# Fitting a nanobody to the loops of a bacterial DUF4380 protein

The chemical problem at this site was how to grip a surface made mostly of loops. Glycine and proline offered little side chain to enclose, backbone polar groups needed partners, and a tryptophan lay among polar and charged neighbours. The target was a bacterial DUF4380 domain-containing protein, possibly a single domain of it, and the binder was a 123-residue nanobody.

Target sequence: MPGIRIQKIPYKGWDNCIQITNGIADMIITVDVGPRIIRYGFAGRENEMCEVESTIGLTGGDEWKIYGGHRLWHSPEASPRTYEPDNFPVQWEQIPNGIKTIQDTEPGTGIQKEMEITLSPENPEVNILHRLTNSGPWAIELSVWSISAMAPGGKGPRKNNFTIFGSKFSTINRLICLHCLA

Starting nanobody: QVQLVETGGGLVQAGGSLRLSCVASGGTSNIINVGWFRQAPGKERDFVAGIFLYGGLTYYQDSVKGRFTISRDNAKNTVYLQMNSLKPEDTAVYYCKAALQNPPNRAKVTDVWGRGTLVTVSS

In silico complex, binder last:
Amino acid sequence: MPGIRIQKIPYKGWDNCIQITNGIADMIITVDVGPRIIRYGFAGRENEMCEVESTIGLTGGDEWKIYGGHRLWHSPEASPRTYEPDNFPVQWEQIPNGIKTIQDTEPGTGIQKEMEITLSPENPEVNILHRLTNSGPWAIELSVWSISAMAPGGKGPRKNNFTIFGSKFSTINRLICLHCLA
Amino acid sequence: QVQLVETGGGLVQAGGSLRLSCVASGGTSNIINVGWFRQAPGKERDFVAGIFLYGGLTYYQDSVKGRFTISRDNAKNTVYLQMNSLKPEDTAVYYCKAALQNPPNRAKVTDVWGRGTLVTVSS
Repeated sequence: MPGIRIQKIPYKGWDNCIQITNGIADMIITVDVGPRIIRYGFAGRENEMCEVESTIGLTGGDEWKIYGGHRLWHSPEASPRTYEPDNFPVQWEQIPNGIKTIQDTEPGTGIQKEMEITLSPENPEVNILHRLTNSGPWAIELSVWSISAMAPGGKGPRKNNFTIFGSKFSTINRLICLHCLA
Repeated sequence: QVQLVETGGGLVQAGGSLRLSCVASGGTSNIINVGWFRQAPGKERDFVAGIFLYGGLTYYQDSVKGRFTISRDNAKNTVYLQMNSLKPEDTAVYYCKAALQNPPNRAKVTDVWGRGTLVTVSS
């Protein structure tokens, strides 16, 4: 039975991305920025995630960039709080059937973000644990929020909701209320 | 190495005011937030007020909201706690705490505490 393969690869202008595949589904996570699950699809087939051409492959800078794909945010949306740029390298480590991404603590909010991204060995199902950690000893009011920008079907307008190619992303709570937008 | 020094404690009658100062020295560019905490005799240390130095977000414990104000003077590396309408139950040792984000592991935050300053509110 083929297992999960995890390897570092270049992708669309980024030198360092992490590919996770089981031979059925293929996913790519950025670690030079973000992180983002920038690709998800059947192995050898088209990407079901949206890639924002004006930002794909870029690194650095002080401005907020969308890039595309799936990302972890904190709700409610508020300028400037939720628009801290994430244009820099991301720590990551391998875990069973996937990876864990570890973002720097945001200096303006004290919020630290992690994702544990795993692929089923037997099917295209992806599980994502989203974690927000409050670095201070005082309470703050927020909730876990995640956004997937999906590729449009055909030459149509972009869609604001997401559907992952016959599969659904799941949100698994760890420290704070989990949520994955469909 | 970051060091914090609190000043401005003392004895005051109920209804009075005090201003506490927390002066930071050392590698102060690594500080991301500063908080005030207090510990009454026989009790655990409780959060009072906090401020993020980037963006200026502030937070207050419910029991002090409207009476206490946290502020900063970045040029002086100082965070203030203005305490108005003081009550006997505000009597405590007040501590300043800084949260530091030191390279290379910016996911990790560490705390530095001051030595504290005593505030006594008499009835």

All structures and binding outcomes here were computed, and none was measured. Residues are numbered sequentially along each chain, without an antibody numbering scheme. A script chose the replacements, and each mutant was built on and compared with the best design so far, called the reference.

## 1. p.Ile32Thr + p.Ala107Met

Under p.Ile32Thr + p.Ala107Met, the predicted affinity moved downward. In the reference, CDR1 Ile32 lay against target Pro107, while CDR3 Ala107 touched target Gln112 and hydrogen-bonded through its backbone to target Thr105. The mutant could not be placed reliably on the target. Threonine may have offered the proline too little nonpolar surface, or methionine may have crowded CDR3, but the pair left these explanations unresolved.

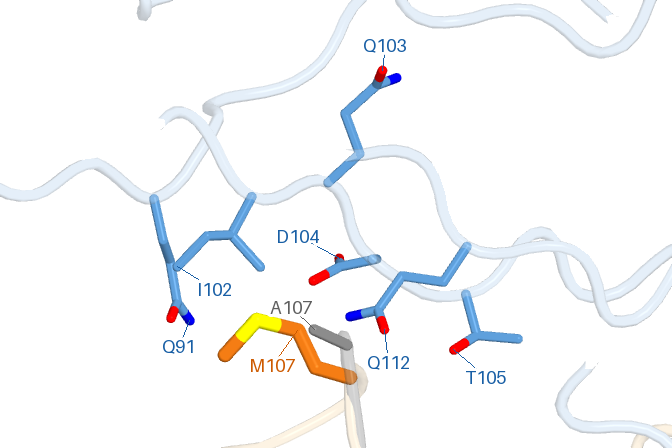
Close-up of p.Ala107Met near target Ile102, Thr105 and Gln112, with the old side chain gray, the new one orange and target residues blue. Each close-up shows one of several predicted models, with close polar atoms joined by dashes; only those that persist from model to model count as bonds in the text.

## 2. p.Thr110Tyr

The p.Thr110Tyr mutant was classified as affinity-neutral in the prediction. Neither threonine nor tyrosine at this CDR3 position kept a steady contact with the target, so the added ring apparently had nothing to bind. The starting design remained the reference.

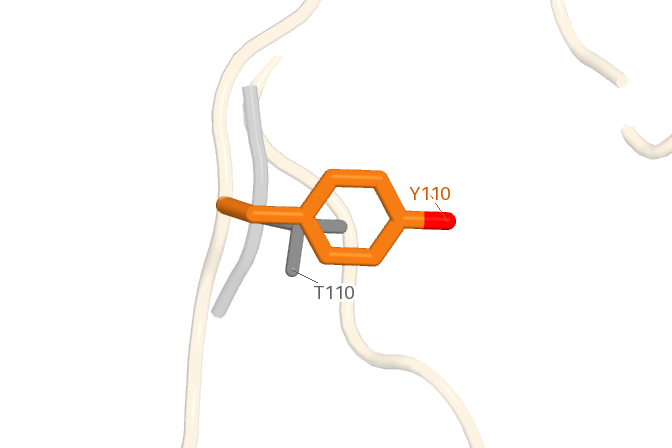
Close-up of p.Thr110Tyr, with no target residue near enough to be drawn.

## 3. p.Gly50Leu

The p.Gly50Leu mutant was compared with the reference, and its modelled binding was judged equivalent. Gly50 in CDR2 only grazed target Trp138, whereas leucine rested against it. An aliphatic side chain is a reasonable partner for an indole ring, yet the added contact brought no evident gain and was not carried forward.

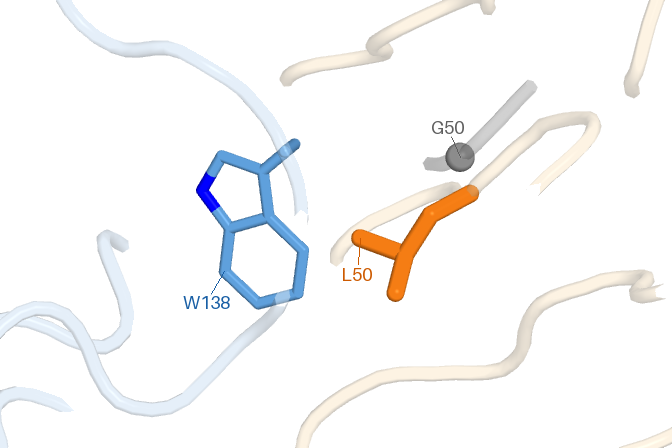
Close-up of p.Gly50Leu beside target Trp138.

## 4. p.Phe52Asn + p.Arg106Lys

The combination p.Phe52Asn + p.Arg106Lys was predicted to make a looser binder. CDR2 Phe52 had covered target Gly108, Thr109, Gly110 and Trp138. Asparagine stayed against Gly108 and Thr109 and hydrogen-bonded to their backbone, but no longer reached Gly110 or Trp138. Binder Asn33 also gained a hydrogen bond to target Ser135.

In CDR3, Lys106 preserved the arginine's packing on target Asp104 and its backbone pairing with target Thr105. The new polar contacts probably failed to repay the lost aromatic surface, although a cost from lysine could not be excluded.

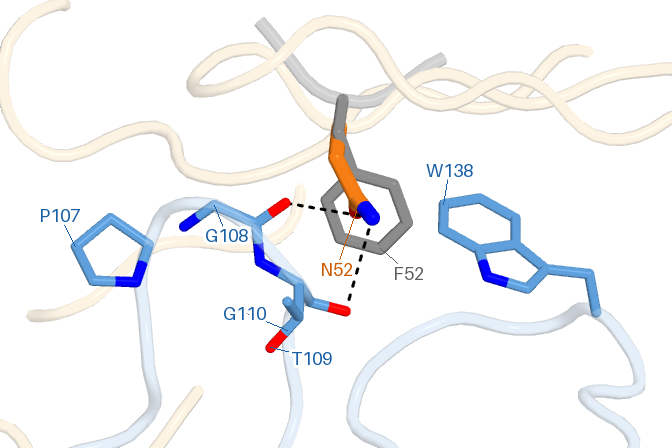
Close-up of p.Phe52Asn with target Gly108, Thr109, Gly110 and Trp138.

## 5. p.Ala107Thr

For the p.Ala107Thr mutant, computed affinity fell relative to the reference. The backbone hydrogen bond to target Thr105 survived, but the side chain now met target Ile102 instead of Gln112. A branched, polar group may have fitted poorly where CDR3 ran so close to the target. This single replacement suggested a preference for a small residue, consistent with the earlier methionine mutant.

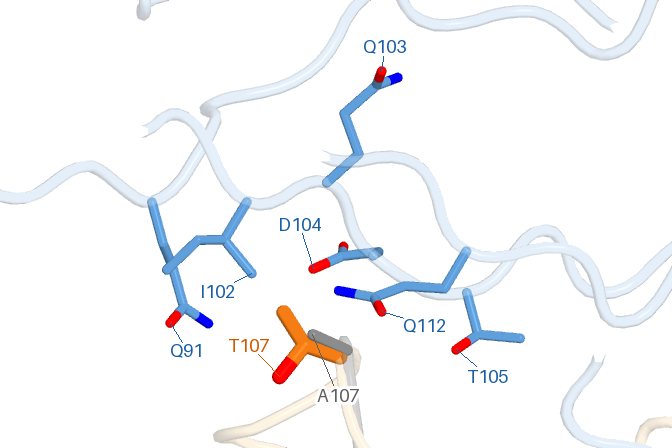
Close-up of p.Ala107Thr among target Ile102, Thr105 and Gln112.

## 6. p.Ile32Thr + p.Asn33Arg

Under p.Ile32Thr + p.Asn33Arg, the predicted affinity moved sharply downward. These CDR1 neighbours had contacted target Pro107 and Trp138, respectively, and no dependable binding arrangement emerged for the mutant. A long, charged arginine may have been hard to accommodate beside the tryptophan. Thr32 had now appeared in two unfavorable pairs, but never alone, so its share remained unknown.

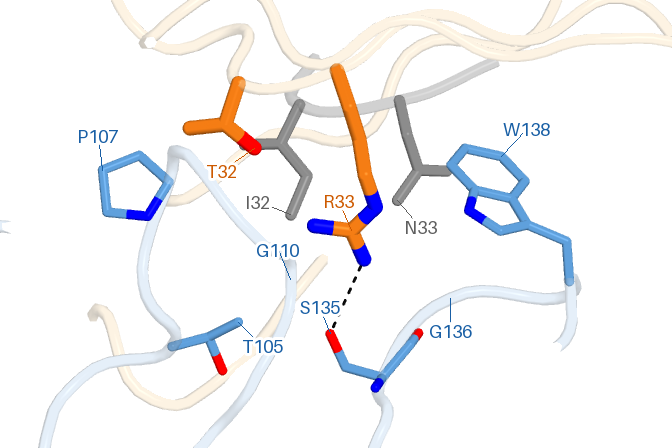
Close-up of p.Ile32Thr + p.Asn33Arg near target Pro107, Ser135 and Trp138.

## 7. p.Tyr59Ile + p.Val109His

The prediction classed p.Tyr59Ile + p.Val109His as strongly affinity-reducing. CDR2 Tyr59 had leaned on target Trp138 and Ile140, and CDR3 Val109 on target Thr105 and Ser135. The modelled complex was too uncertain to show new contacts. Isoleucine removed an aromatic ring, while histidine put a larger, polar ring where a compact valine had fitted; either could have contributed.

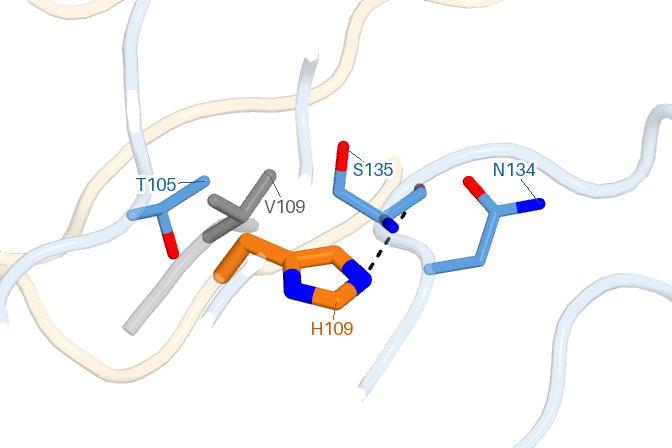
Close-up of p.Val109His with target Thr105, Asn134 and Ser135.

## 8. p.Ser29Gly + p.Asn33Ala

Set against the reference, p.Ser29Gly + p.Asn33Ala was judged better in predicted binding. CDR1 position 29 had no persistent target contact before or after. Ala33 kept the asparagine's contact with target Trp138 and added Pro137. Elsewhere in the binder, framework Phe37 reached Trp138, CDR3 Ala99 met Pro137, and CDR3 Lys97 hydrogen-bonded to the Pro137 backbone.

Trading an amide for a methyl group plausibly let this nonpolar target loop settle closer. Glycine could also have helped by changing the shape of CDR1, so neither replacement earned sole credit. Both were carried forward in the new reference.

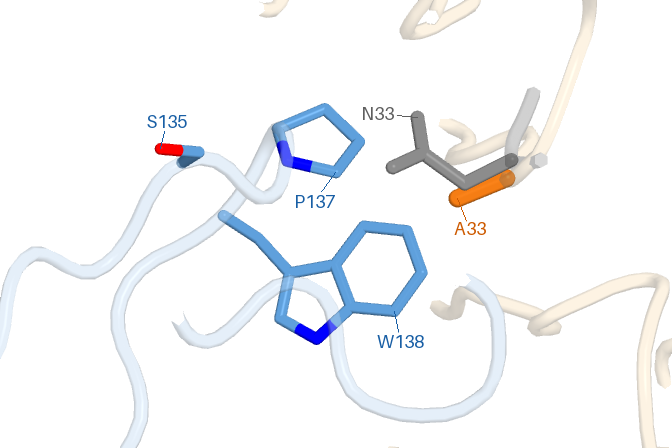
Close-up of p.Asn33Ala with target Ser135, Pro137 and Trp138.

## 9. p.Tyr59Ser

The p.Tyr59Ser replacement was expected to make the binder neither tighter nor looser. Serine still touched target Trp138 but gave up Ile140, so the tyrosine ring seemed dispensable. That pointed toward His109 as the trouble in mutant 7, though only tentatively, since both the residue at 59 and the reference differed. Tyr59 stayed.

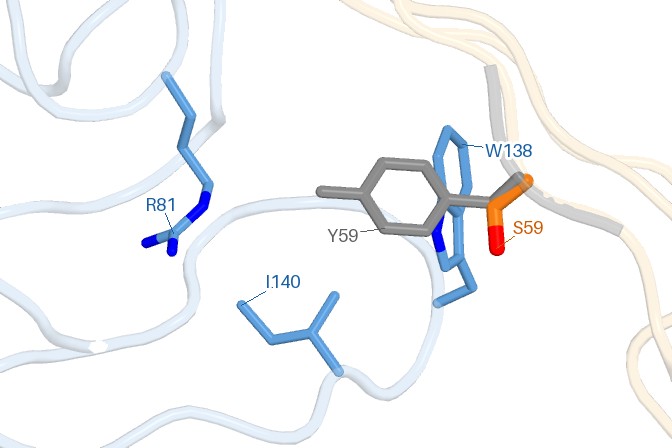
Close-up of p.Tyr59Ser near target Arg81, Trp138 and Ile140.

## 10. p.Leu100Val

For the p.Leu100Val mutant, modelled affinity stayed level. Neither side chain at this CDR3 position engaged the target consistently, so shortening it apparently cost the interface nothing. The reference was unchanged.

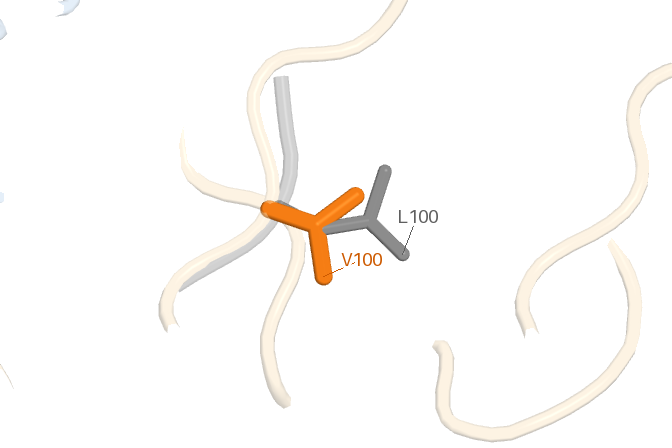
Close-up of p.Leu100Val, with no target residue within drawing range.

## 11. p.Tyr54Phe

Under p.Tyr54Phe, the predicted affinity did not move appreciably. Both CDR2 rings lay on target Pro107 and Gly108. Aromatic faces pair well with proline, and this contact appeared not to need the hydroxyl. Tyr54 was retained.

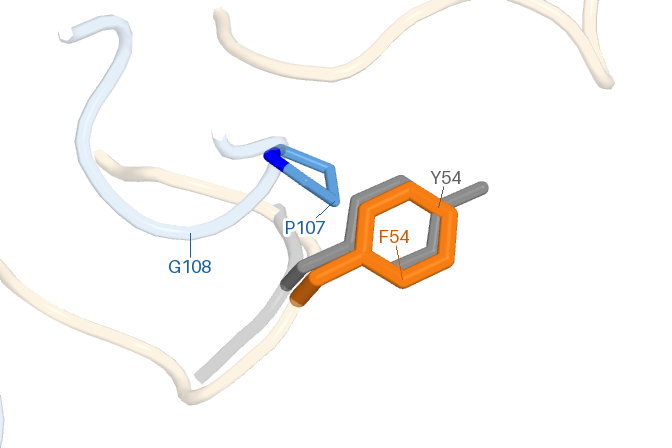
Close-up of p.Tyr54Phe against target Pro107 and Gly108.

## 12. p.Phe52Leu

The p.Phe52Leu mutant fell into the affinity-reducing class by computation. Leucine kept target Gly108, Thr109 and Trp138 but lost Gly110, as asparagine had. Hydrophobicity alone therefore seemed insufficient. Glycines leave the backbone exposed, and a broad, flat ring probably covered that surface better than a branched chain.

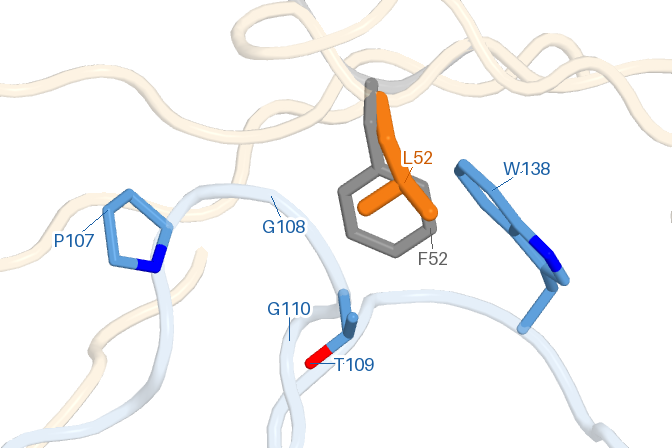
Close-up of p.Phe52Leu with target Gly108, Thr109, Gly110 and Trp138.

## 13. p.Gly35Pro + p.Phe52Ser

Compared with the reference, p.Gly35Pro + p.Phe52Ser was judged far worse in predicted binding. CDR1 Gly35 had just brushed target Trp138, and Phe52 had spanned that residue and the Gly108 to Gly110 loop. No trustworthy placement was found for the mutant. Serine removed the ring, while proline removed a backbone hydrogen-bond donor and may have distorted the nanobody. Their effects could not be separated.

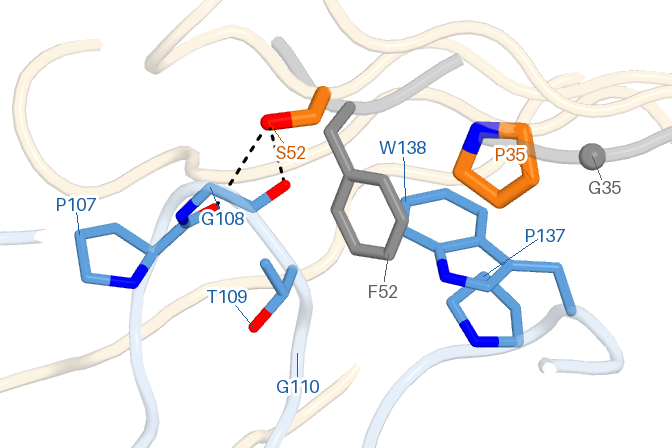
Close-up of p.Gly35Pro + p.Phe52Ser near target Gly108, Thr109, Gly110 and Trp138.

## 14. p.Phe52Tyr

The p.Phe52Tyr replacement likely left the binder about as tight as the reference in the model. Tyrosine preserved the packing on target Gly108, Thr109, Gly110 and Trp138 and added a hydrogen bond to the Thr109 backbone. That bond may only have offset the cost of taking a hydroxyl out of water. The result supported a need for an aromatic ring here, and Phe52 was kept.

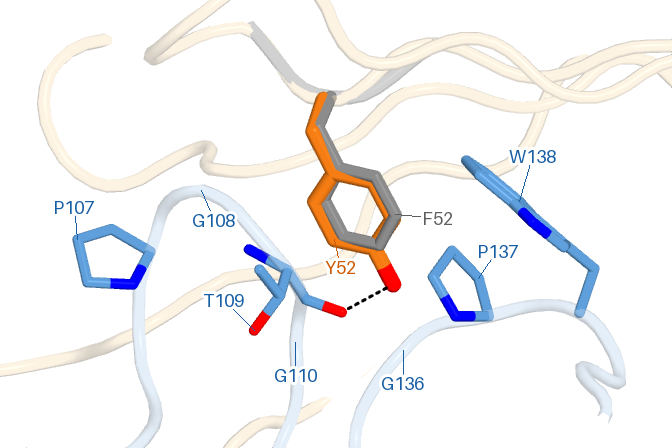
Close-up of p.Phe52Tyr with target Gly108, Thr109, Gly110 and Trp138.

## 15. p.Asn102Asp

For the p.Asn102Asp mutant, predicted affinity rose. Neither residue at this CDR3 position held a steady target contact, so the contacts did not explain the gain. The new negative charge might have acted at a distance or influenced the loop's conformation. The replacement was carried forward.

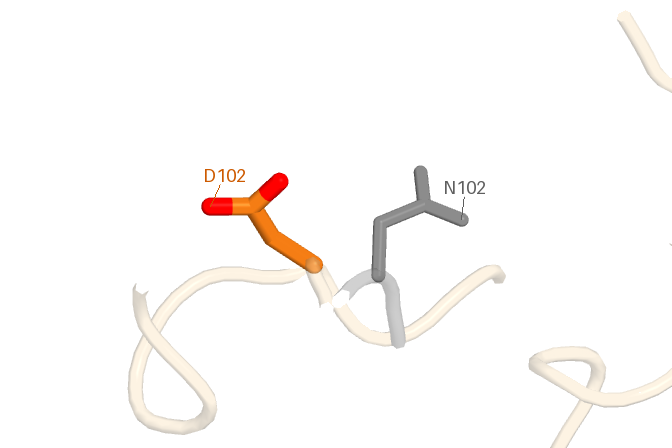
Close-up of p.Asn102Asp, with no target residue close enough to appear.

## The resulting design

The best design overall carried p.Ser29Gly + p.Asn33Ala + p.Asn102Asp. Its predicted binding was far better than that of the starting nanobody, and its interface was modelled with confidence.

Final nanobody: QVQLVETGGGLVQAGGSLRLSCVASGGTGNIIAVGWFRQAPGKERDFVAGIFLYGGLTYYQDSVKGRFTISRDNAKNTVYLQMNSLKPEDTAVYYCKAALQDPPNRAKVTDVWGRGTLVTVSS

In this complex, binder Arg106 formed a salt bridge with target Asp104, binder Asp111 formed one with target Lys168, and binder Leu57 touched target Arg81. None of these could be traced to a particular replacement.

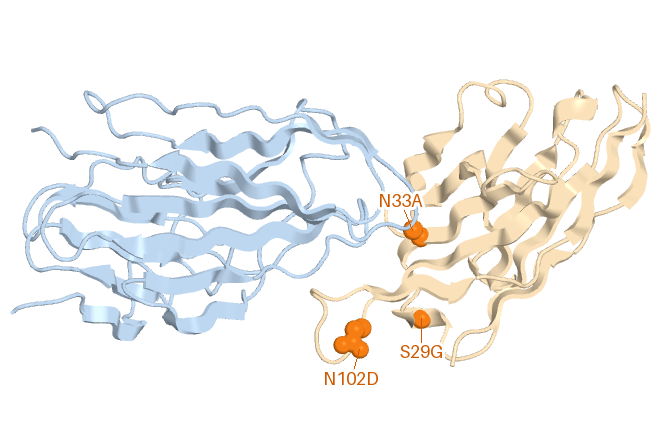
The whole final complex, with the target pale blue, the binder pale orange and side chains that differ from the start as orange spheres.

## What this target wants from a binder

The predictions favored nonpolar cover for two target loops. At Pro137 and Trp138, that came from binder Ala33, Phe37, Phe47 and Ala99, with Lys97 bonding to the backbone. A small side chain at 33 looked preferable, though alanine was only tested together with Gly29. Across target Pro107 to Gly110, the clearest preference was phenylalanine or tyrosine at binder position 52. Either ring also served at 54, beside Ile32 on the proline.

CDR3 supplied the polar register: Gln101, Arg106 and Ala107 hydrogen-bonded to target Thr105, and Asn105 to target Gln91. The models favored keeping alanine at 107 and, less certainly, valine at 109. They also favored aspartate at binder position 102, for reasons that remained unclear.

The predictions argued against nonaromatic residues at 52 and added bulk at 107. Thr32, Arg33, Pro35, Ile59, Lys106 and His109 warranted caution, but each appeared only in an unfavorable pair. Binder positions 50, 59, 100 and 110 tolerated the single replacements tried, and an extra contact or hydrogen bond did not by itself raise predicted affinity.